The target was the FAD assembly factor SdhE.

Target sequence: MTGLILSSAELDPRRRRILFRCWHRGIREMDLILGQFAEAEIAQMDEATLDELERIMSEEDQDLVKYITGASPVPAHLQTPLFERIAACRPDFSPVTLEGLGRSE

Starting nanobody, numbered sequentially along the chain: QVQLQESGGGLVQPGGSLRLSCAASGSISISLYDGWYRQVPGKERELVATINIRGNTYFADSARGRFTISRGNAKNTVYLQMNNLKPEDTAVYYCWSLFDGDPLYSTWGQGTQVTVSS

Modelled complex:
């Protein structure tokens, strides 16, 4: 069996837009959390999962990071398997540049 | 705002151990994520280990099985216990924390040198 090779280069317009928004939240730490998660998984998400991701993305970053880390209880509308996967991810906060995405300073 | 101070670095022989500490000072803030990163001159800073407020941990492959990360109980301190050190572990080690402020903020420590050589 062969390992899976994922490529974001051929994403459809909806997935490209969502991925861009994940990387351009406004709080660098949330960019790294959501951007790295979406980069790894967005190609395999079905439409229902994309809808759920967009609902999660509509939260304020200040609140969302507290839900993700467990500092605040997760509200009922975010209690989903997708959110649990986001909260379980292991982001790398060391990057200073976001590859291929124009970031405002 | 909170400031981070690393300690515990130094010179150690291969196979030795060190415990790094990262103490937060200033306003008392809850840490949502804490991490240890390291940097060899001429290379990018790389992740070593992280721990979140729930206690979930992650280790880079180079550290897994040899290092542990923990928080001090009720203290604003994060520890990296490094065992079976190898020359390739030589680097400046930085702690990093994401704090629950308004707004949220993160900061890096100043770094502590770890040198593994005979």
């Amino acid at each position: 069996m062969t390992g899976l090779i994922l490529s974001s280069a051929e994403l459809d317009p909806r997935r490209r837009r969502i991925l861009f928004r994940c990387w351009h939240r406004g709080i660098r730490e949330m960019d790294l959390i959501l951007g790295q998660f979406a980069e790894a998984e967005i190609a395999q998400m079905d439409e229902a999962t994309l809808d759920e991701l967009e609902r999660i993305m509509s939260e304020e970053d200040q609140d969302l990071v507290k839900y993700i880390t467990g500092a605040s209880p997760v509200p009922a509308h975010l209690q989903t398997p997708l959110f649990e996967r986001i909260a379980a991810c292991r982001p790398d906060f060391s990057p200073v540049t976001l590859e291929g995405l124009g970031r405002s300073e | 705002q909170v400031q981070l101070q690393e300690s515990g670095g130094g010179l150690v022989q291969p196979g030795g151990s060190l415990r790094l500490s990262c103490a937060a000072s200033g306003s008392i803030s809850i840490s949502l994520y804490d991490g240890w990163y390291r940097q060899v001159p001429g290379k990018e800073r790389e992740l070593v280990a992280t721990i979140n407020i729930r206690g979930n941990t992650y280790f880079a492959d180079s550290a897994r099985g040899r290092f542990t990360i923990s928080r001090g109980n009720a203290k604003n301190t994060v520890y990296l216990q490094m065992n079976n050190l190898k020359p390739e572990d030589t680097a400046v080690y930085y702690c990093w924390s994401l704090f629950d402020g308004d707004p949220l903020y993160s900061t890096w420590g100043q770094g502590t040198q770890v040198t593994v050589s005979s």

All structures, and all effects of mutations on binding, were computed rather than measured.

## Variant 1

After R54Q and Y58K in CDR2 and D100W and P103F in CDR3, the nanobody was predicted to hold the target far more loosely than the starting design, the initial reference. Binder Arg54 had rested against target Thr69 and Gly70, and binder Asp100 had formed a salt bridge with target Lys66, which tryptophan cannot do. No reliable complex emerged to separate the effects.

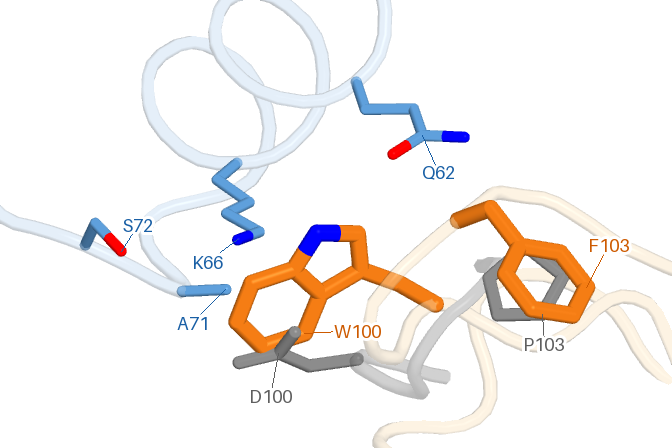
D100W and P103F (old side chains gray, new orange) with target Gln62, Lys66, Ala71 and Ser72 (blue). Throughout, dashed lines are the polar contacts of just the one model drawn; the description keeps to bonds found in a majority of the models.

## Variant 2

Modelling suggested that L32I (CDR1), T57D (CDR2), P103A and L104Y (both CDR3) left affinity much lower. Both binder leucines had contacted target Val65. Their replacements may have fitted this nonpolar patch poorly, although the new arrangement was uncertain.

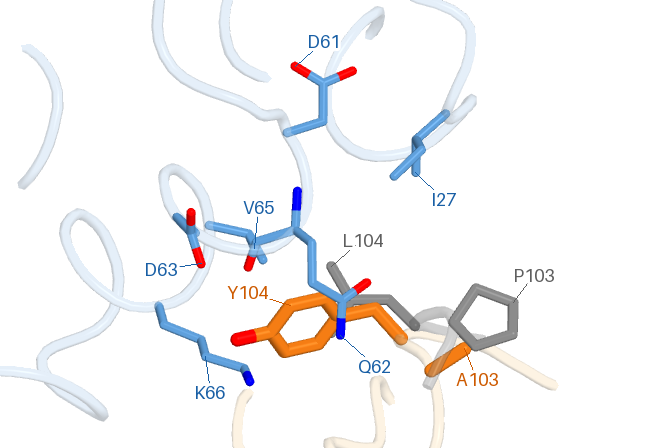
L104Y and P103A overlaid on the reference pose, with target Ile27, Gln62 and Val65.

## Variant 3

Y33G, Y58T and L104V, one in each CDR, weakened predicted binding. Binder Tyr33 had covered target Thr69 and Phe93, and binder Tyr58 had lain against target Arg90. All three side chains shrank, plausibly burying less surface, but the variant could not be placed reliably.

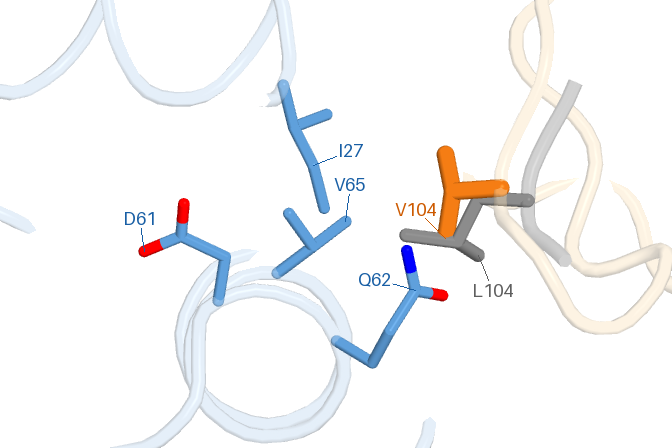
L104V with target Ile27, Asp61, Gln62 and Val65.

## Variant 4

Following N52M in CDR2 and G101Q and L104W in CDR3, the modelled complex was about equally stable. Binder Met52 reached target Thr69, and binder Trp104 extended beyond target Val65 to Ile27, Asp61 and Gln62. Binder Arg45 lost its backbone hydrogen bond to target Ser94, perhaps offsetting these additions. The reference was retained.

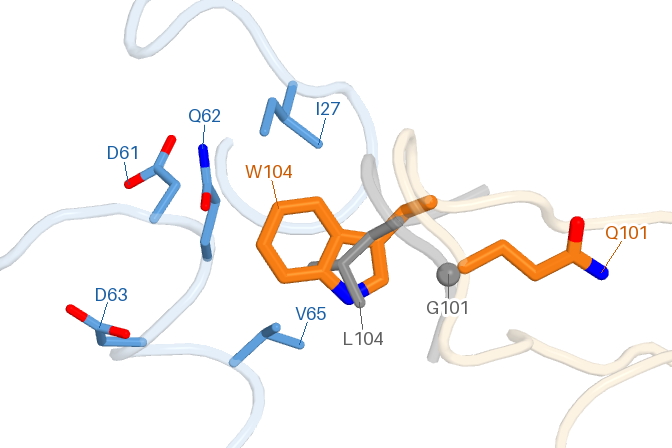
L104W and G101Q with target Ile27, Asp61, Gln62 and Val65.

## Variant 5

Versus the reference, N56Y in CDR2 with L98G, D100R and G101H in CDR3 was predicted to bind far worse. No dependable structure resulted. Glycine removed the side chain that had met target Glu29, and arginine reversed the charge paired with target Lys66, either of which could have contributed.

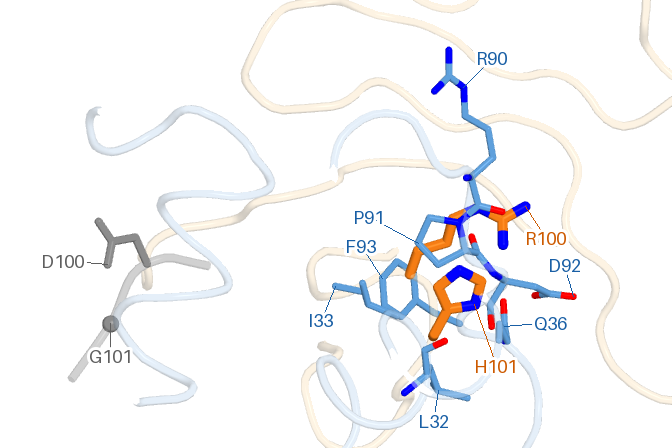
D100R and G101H overlaid on the reference pose, with target Arg90, Asp92 and Phe93 among the residues drawn.

## Variant 6

The L98I variant was expected to lose affinity. In CDR3, binder Leu98 had leaned on target Glu29, whereas the isoleucine variant had no well-defined binding mode. Isoleucine is the same size but branches closer to the backbone, suggesting that shape mattered here.

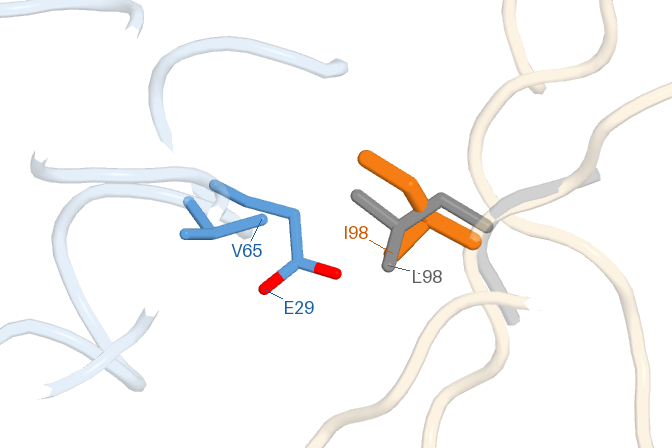
L98I with target Glu29 and Val65.

## Variant 7

L32G in CDR1 with W96S, L104A and S106V in CDR3 made computed binding weaker. The mutations trimmed nonpolar side chains facing target Val65, Thr69 and Phe93, and removed the hydroxyl that had hydrogen-bonded to target Glu29. Any replacement contacts remained unresolved.

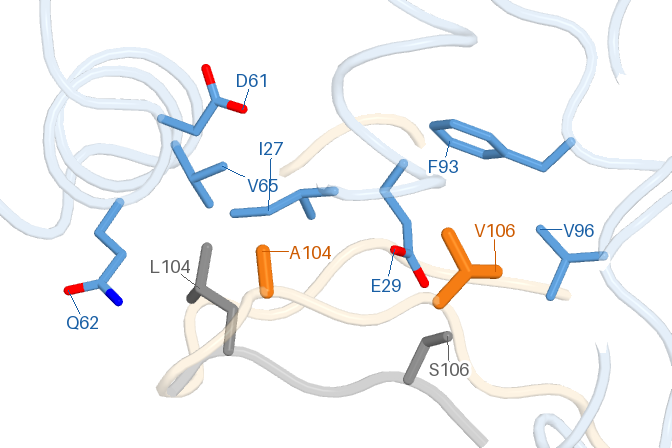
L104A and S106V with target Ile27, Glu29, Val65 and Phe93.

## Variant 8

After L32P, N56Y and D102K, one in each CDR, the predicted hold on the target was much looser, with no trustworthy geometry. Binder Asn56 and Asp102 had only grazed the target, whereas Leu32 had engaged target Val65 and Thr69. Proline may have sacrificed those contacts or distorted CDR1.

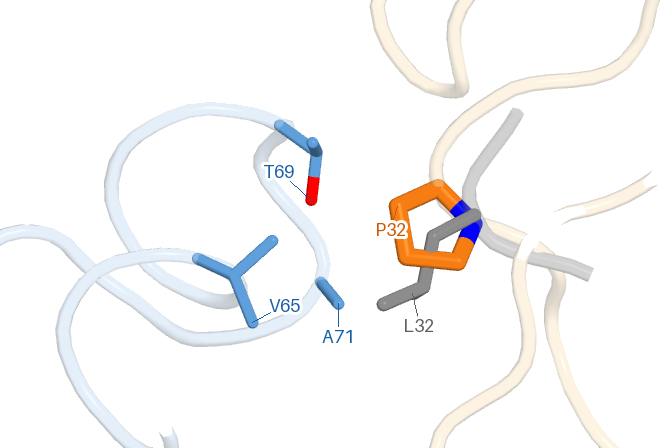
L32P with target Val65, Thr69 and Ala71.

## Variant 9

The calculations indicated that Y33S, Y58L and L104R left affinity far lower. Serine offered little to replace the ring against target Thr69 and Phe93, and arginine brought charge to a position facing nonpolar target Val65. Without a reliable complex, both explanations remained tentative.

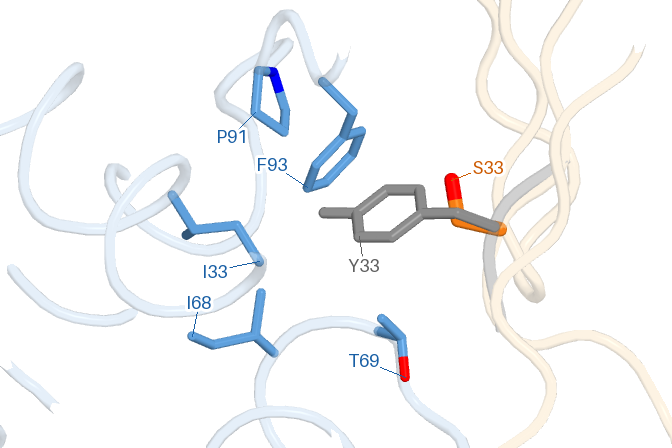
Y33S overlaid on the reference pose, with target Ile68, Thr69 and Phe93.

## Variant 10

Following L32V, T57D, D100A and L104G, the computed complex was much less stable and poorly defined. Shortening both leucines beside target Val65 and removing the acidic partner of target Lys66 were plausible causes.

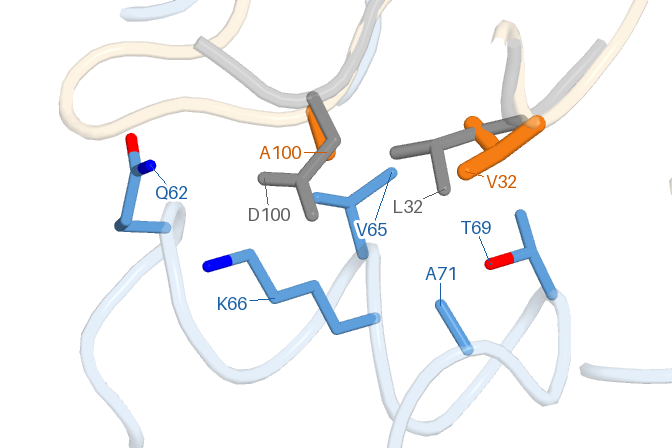
L32V and D100A overlaid on the reference pose, with target Val65, Lys66 and Thr69.

## Variant 11

Relative to the reference, the combination of L32Y, L98Y and P103G was predicted to bind far worse. The leucines had fitted against target Val65, Thr69 and Glu29. Tyrosines may have crowded these sites, and glycine may have loosened CDR3, but the new contacts could not be established.

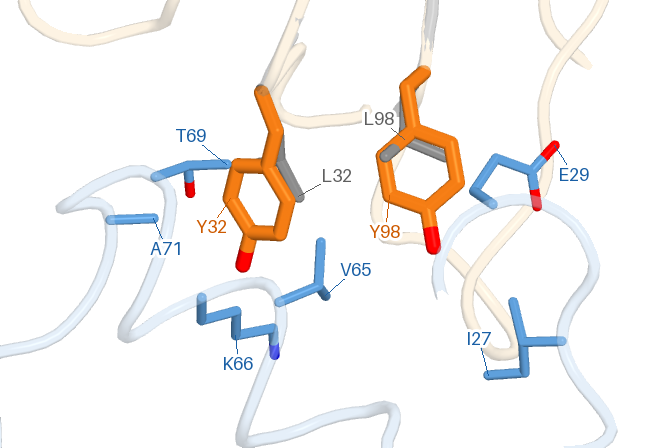
L32Y and L98Y overlaid on the reference pose, with target Glu29, Val65 and Thr69.

## Variant 12

The R54Y variant was expected to suffer a large loss of affinity, and it found no convincing orientation. Binder Arg54 had lain along target Thr69 and Gly70. The result suggested that this CDR2 site suited a flexible, positively charged side chain better than a rigid ring.

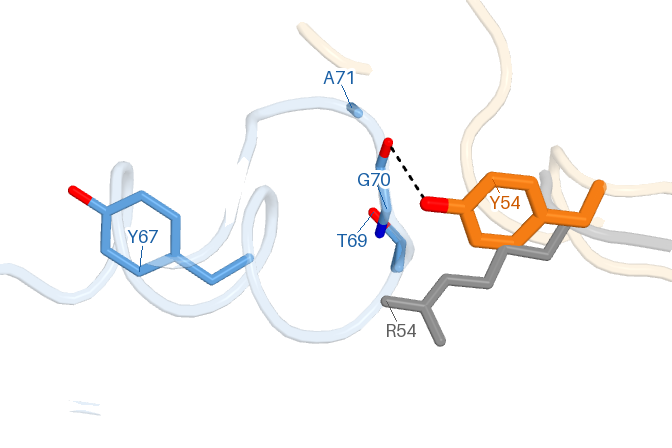
R54Y with target Tyr67, Thr69, Gly70 and Ala71.

## Variant 13

T57Y made essentially no difference to predicted binding. Neither residue at this CDR2 position touched the target consistently, which probably explained the tolerance, although binder Asn52 gained contact with target Thr69. The starting design remained the reference.

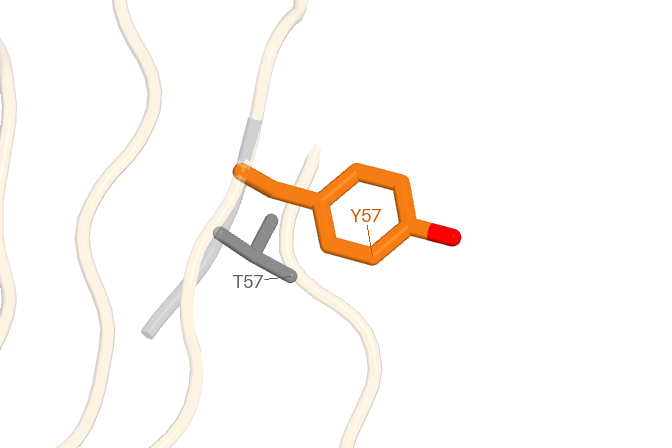
T57Y, with no target residue near enough to be drawn.

## Variant 14

After Y33I (CDR1), I53L and Y58Q (CDR2) and D102S (CDR3), the nanobody was predicted to hold the target more tightly. Binder Ile33 preserved the contacts with target Thr69 and Phe93, and binder Gln58 that with target Arg90, so neither site appeared to require a ring. Binder Ser102 made no lasting contact.

Where binder Ile53 had touched target Thr69 and Ala71, Leu53 formed a main-chain hydrogen bond with Thr69 and lay over Gly70 and Ala71. Binder Arg54 gained a hydrogen bond to the backbone of target Tyr67, although binder Arg45 lost its bond to target Ser94. Better seating of CDR2 may have explained the gain, but no mutation was isolated. All four entered the new reference.

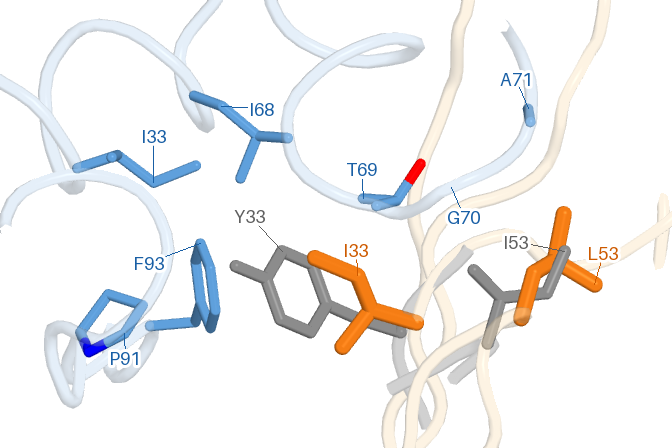
Y33I and I53L with target Thr69, Gly70, Ala71 and Phe93.

## Variant 15

Modelling suggested that L32A, R54G, Q58R and S106A left affinity far below that of the new reference. The side chains that had hydrogen-bonded to target Glu29 and the Tyr67 backbone were removed, and binder Arg58 may have repelled target Arg90. The structure was too uncertain to confirm this.

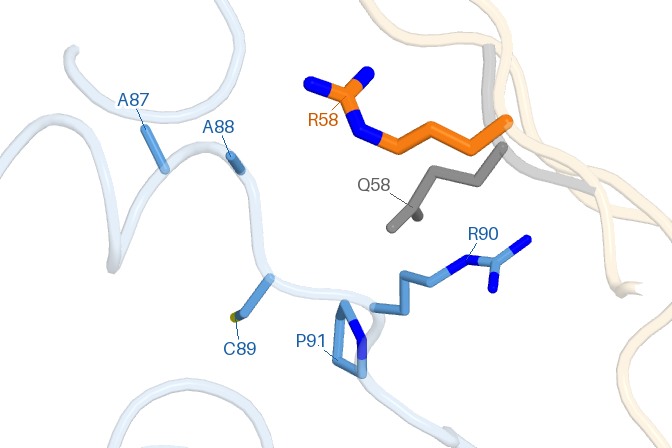
Q58R overlaid on the reference pose, with target Cys89, Arg90 and Pro91.

## Variant 16

Following R54L, Q58K and F59E in CDR2, the modelled complex was far less stable and its geometry unclear. Binder Phe59 had made no persistent contact. Likelier causes were that leucine could not reproduce arginine's hydrogen bond to target Tyr67, and that lysine placed positive charge near target Arg90.

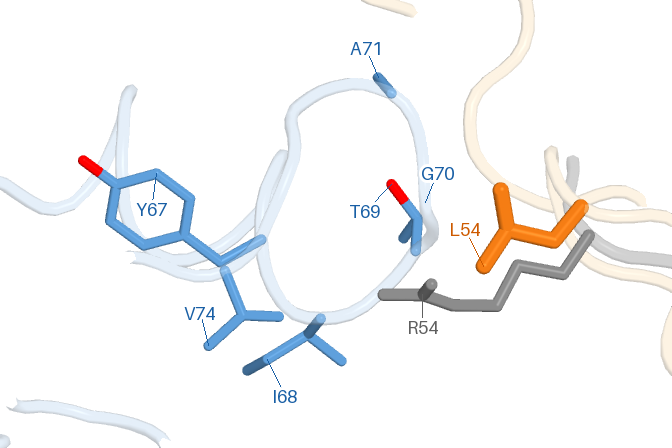
R54L overlaid on the reference pose, with target Tyr67, Ile68, Thr69 and Gly70.

## Variant 17

Compared with the reference, L53R in CDR2 was predicted to bind better. Arginine kept leucine's main-chain bond to target Thr69 and its contacts with Gly70 and Ala71, so local interactions did not explain the gain. Elsewhere, binder Leu32, Tyr37 and Arg54 reached target Lys66, Leu98 and Ala87, respectively, while binder Tyr37 and Trp96 lost packing against target Phe93. This variant became the reference.

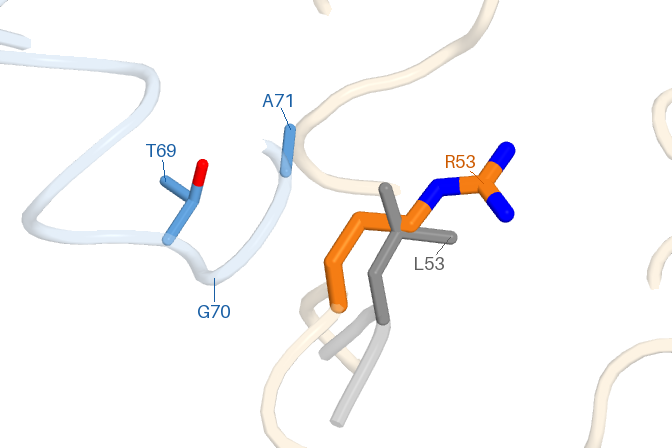
L53R with target Thr69, Gly70 and Ala71.

## Variant 18

The variant combining I28T and D34T in CDR1 with the reversion R53L was expected to gain greatly in affinity. Binder positions 28 and 34 had no consistent target contact before or after, and Leu53 retained the interactions of Arg53. In the binder framework, Tyr37 shifted from target Pro95 and Leu98 to Val96 and Thr97, and Arg45 also reached target Thr97.

The reversion alone would have restored the lower-ranked variant 14, so one or both threonines were presumably responsible, perhaps through an indirect effect on CDR1 conformation. All three mutations were kept.

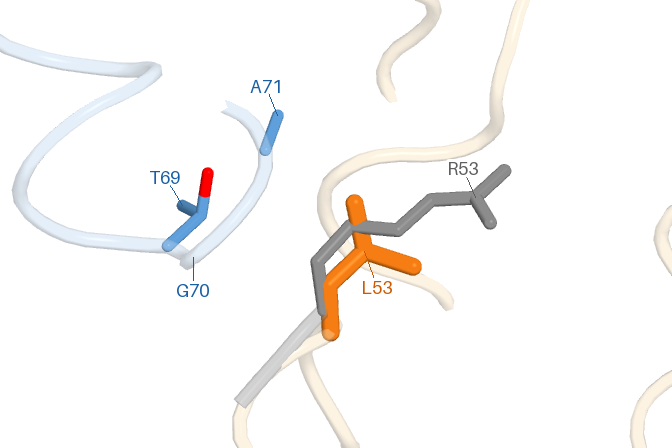
R53L with target Thr69, Gly70 and Ala71.

## Final design and target preferences

Variant 18 was the best design overall, with far stronger predicted binding than the start. It carried I28T, Y33I, D34T, I53L, Y58Q and D102S.

Final sequence: QVQLQESGGGLVQPGGSLRLSCAASGSTSISLITGWYRQVPGKERELVATINLRGNTQFADSARGRFTISRGNAKNTVYLQMNNLKPEDTAVYYCWSLFDGSPLYSTWGQGTQVTVSS

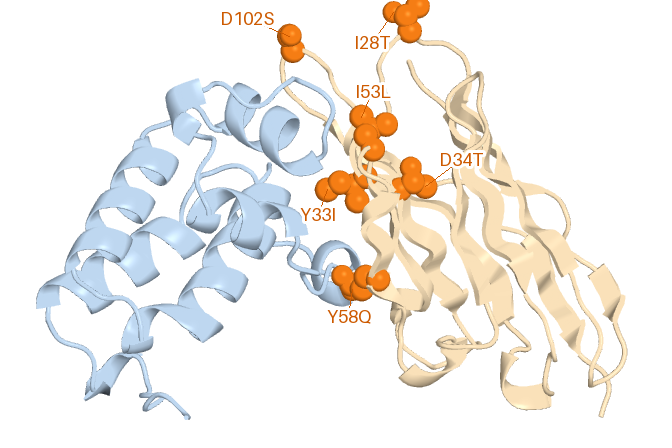
The final complex, with the target pale blue, the binder pale orange and side chains differing from the start as orange spheres.

The predictions favored a CDR2 that hydrogen-bonded to the target backbone. Binder Arg54 engaged target Tyr67 to Thr69, and binder Asn56 and Gln58 bonded to target Ala87, Cys89 and Pro91. Binder position 53 bonded through its main chain and accepted leucine or arginine.

They also favored nonpolar side chains at binder positions 32, 33 and 104, covering target Val65, Thr69 and Phe93, with leucine at 98 against target Glu29 and aspartate at 100 opposite target Lys66. The binder's aromatic Tyr37, Trp96 and Trp108 gathered around target Val96, and the threonine pair at binder positions 28 and 34 was preferred despite lacking steady contact.

The clearest mutations to avoid were R54Y and L98I, each tested alone. Evidence from combinations also argued, less firmly, against shrinking binder Leu32 or Leu104, replacing Asp100, or placing positive charge at position 58.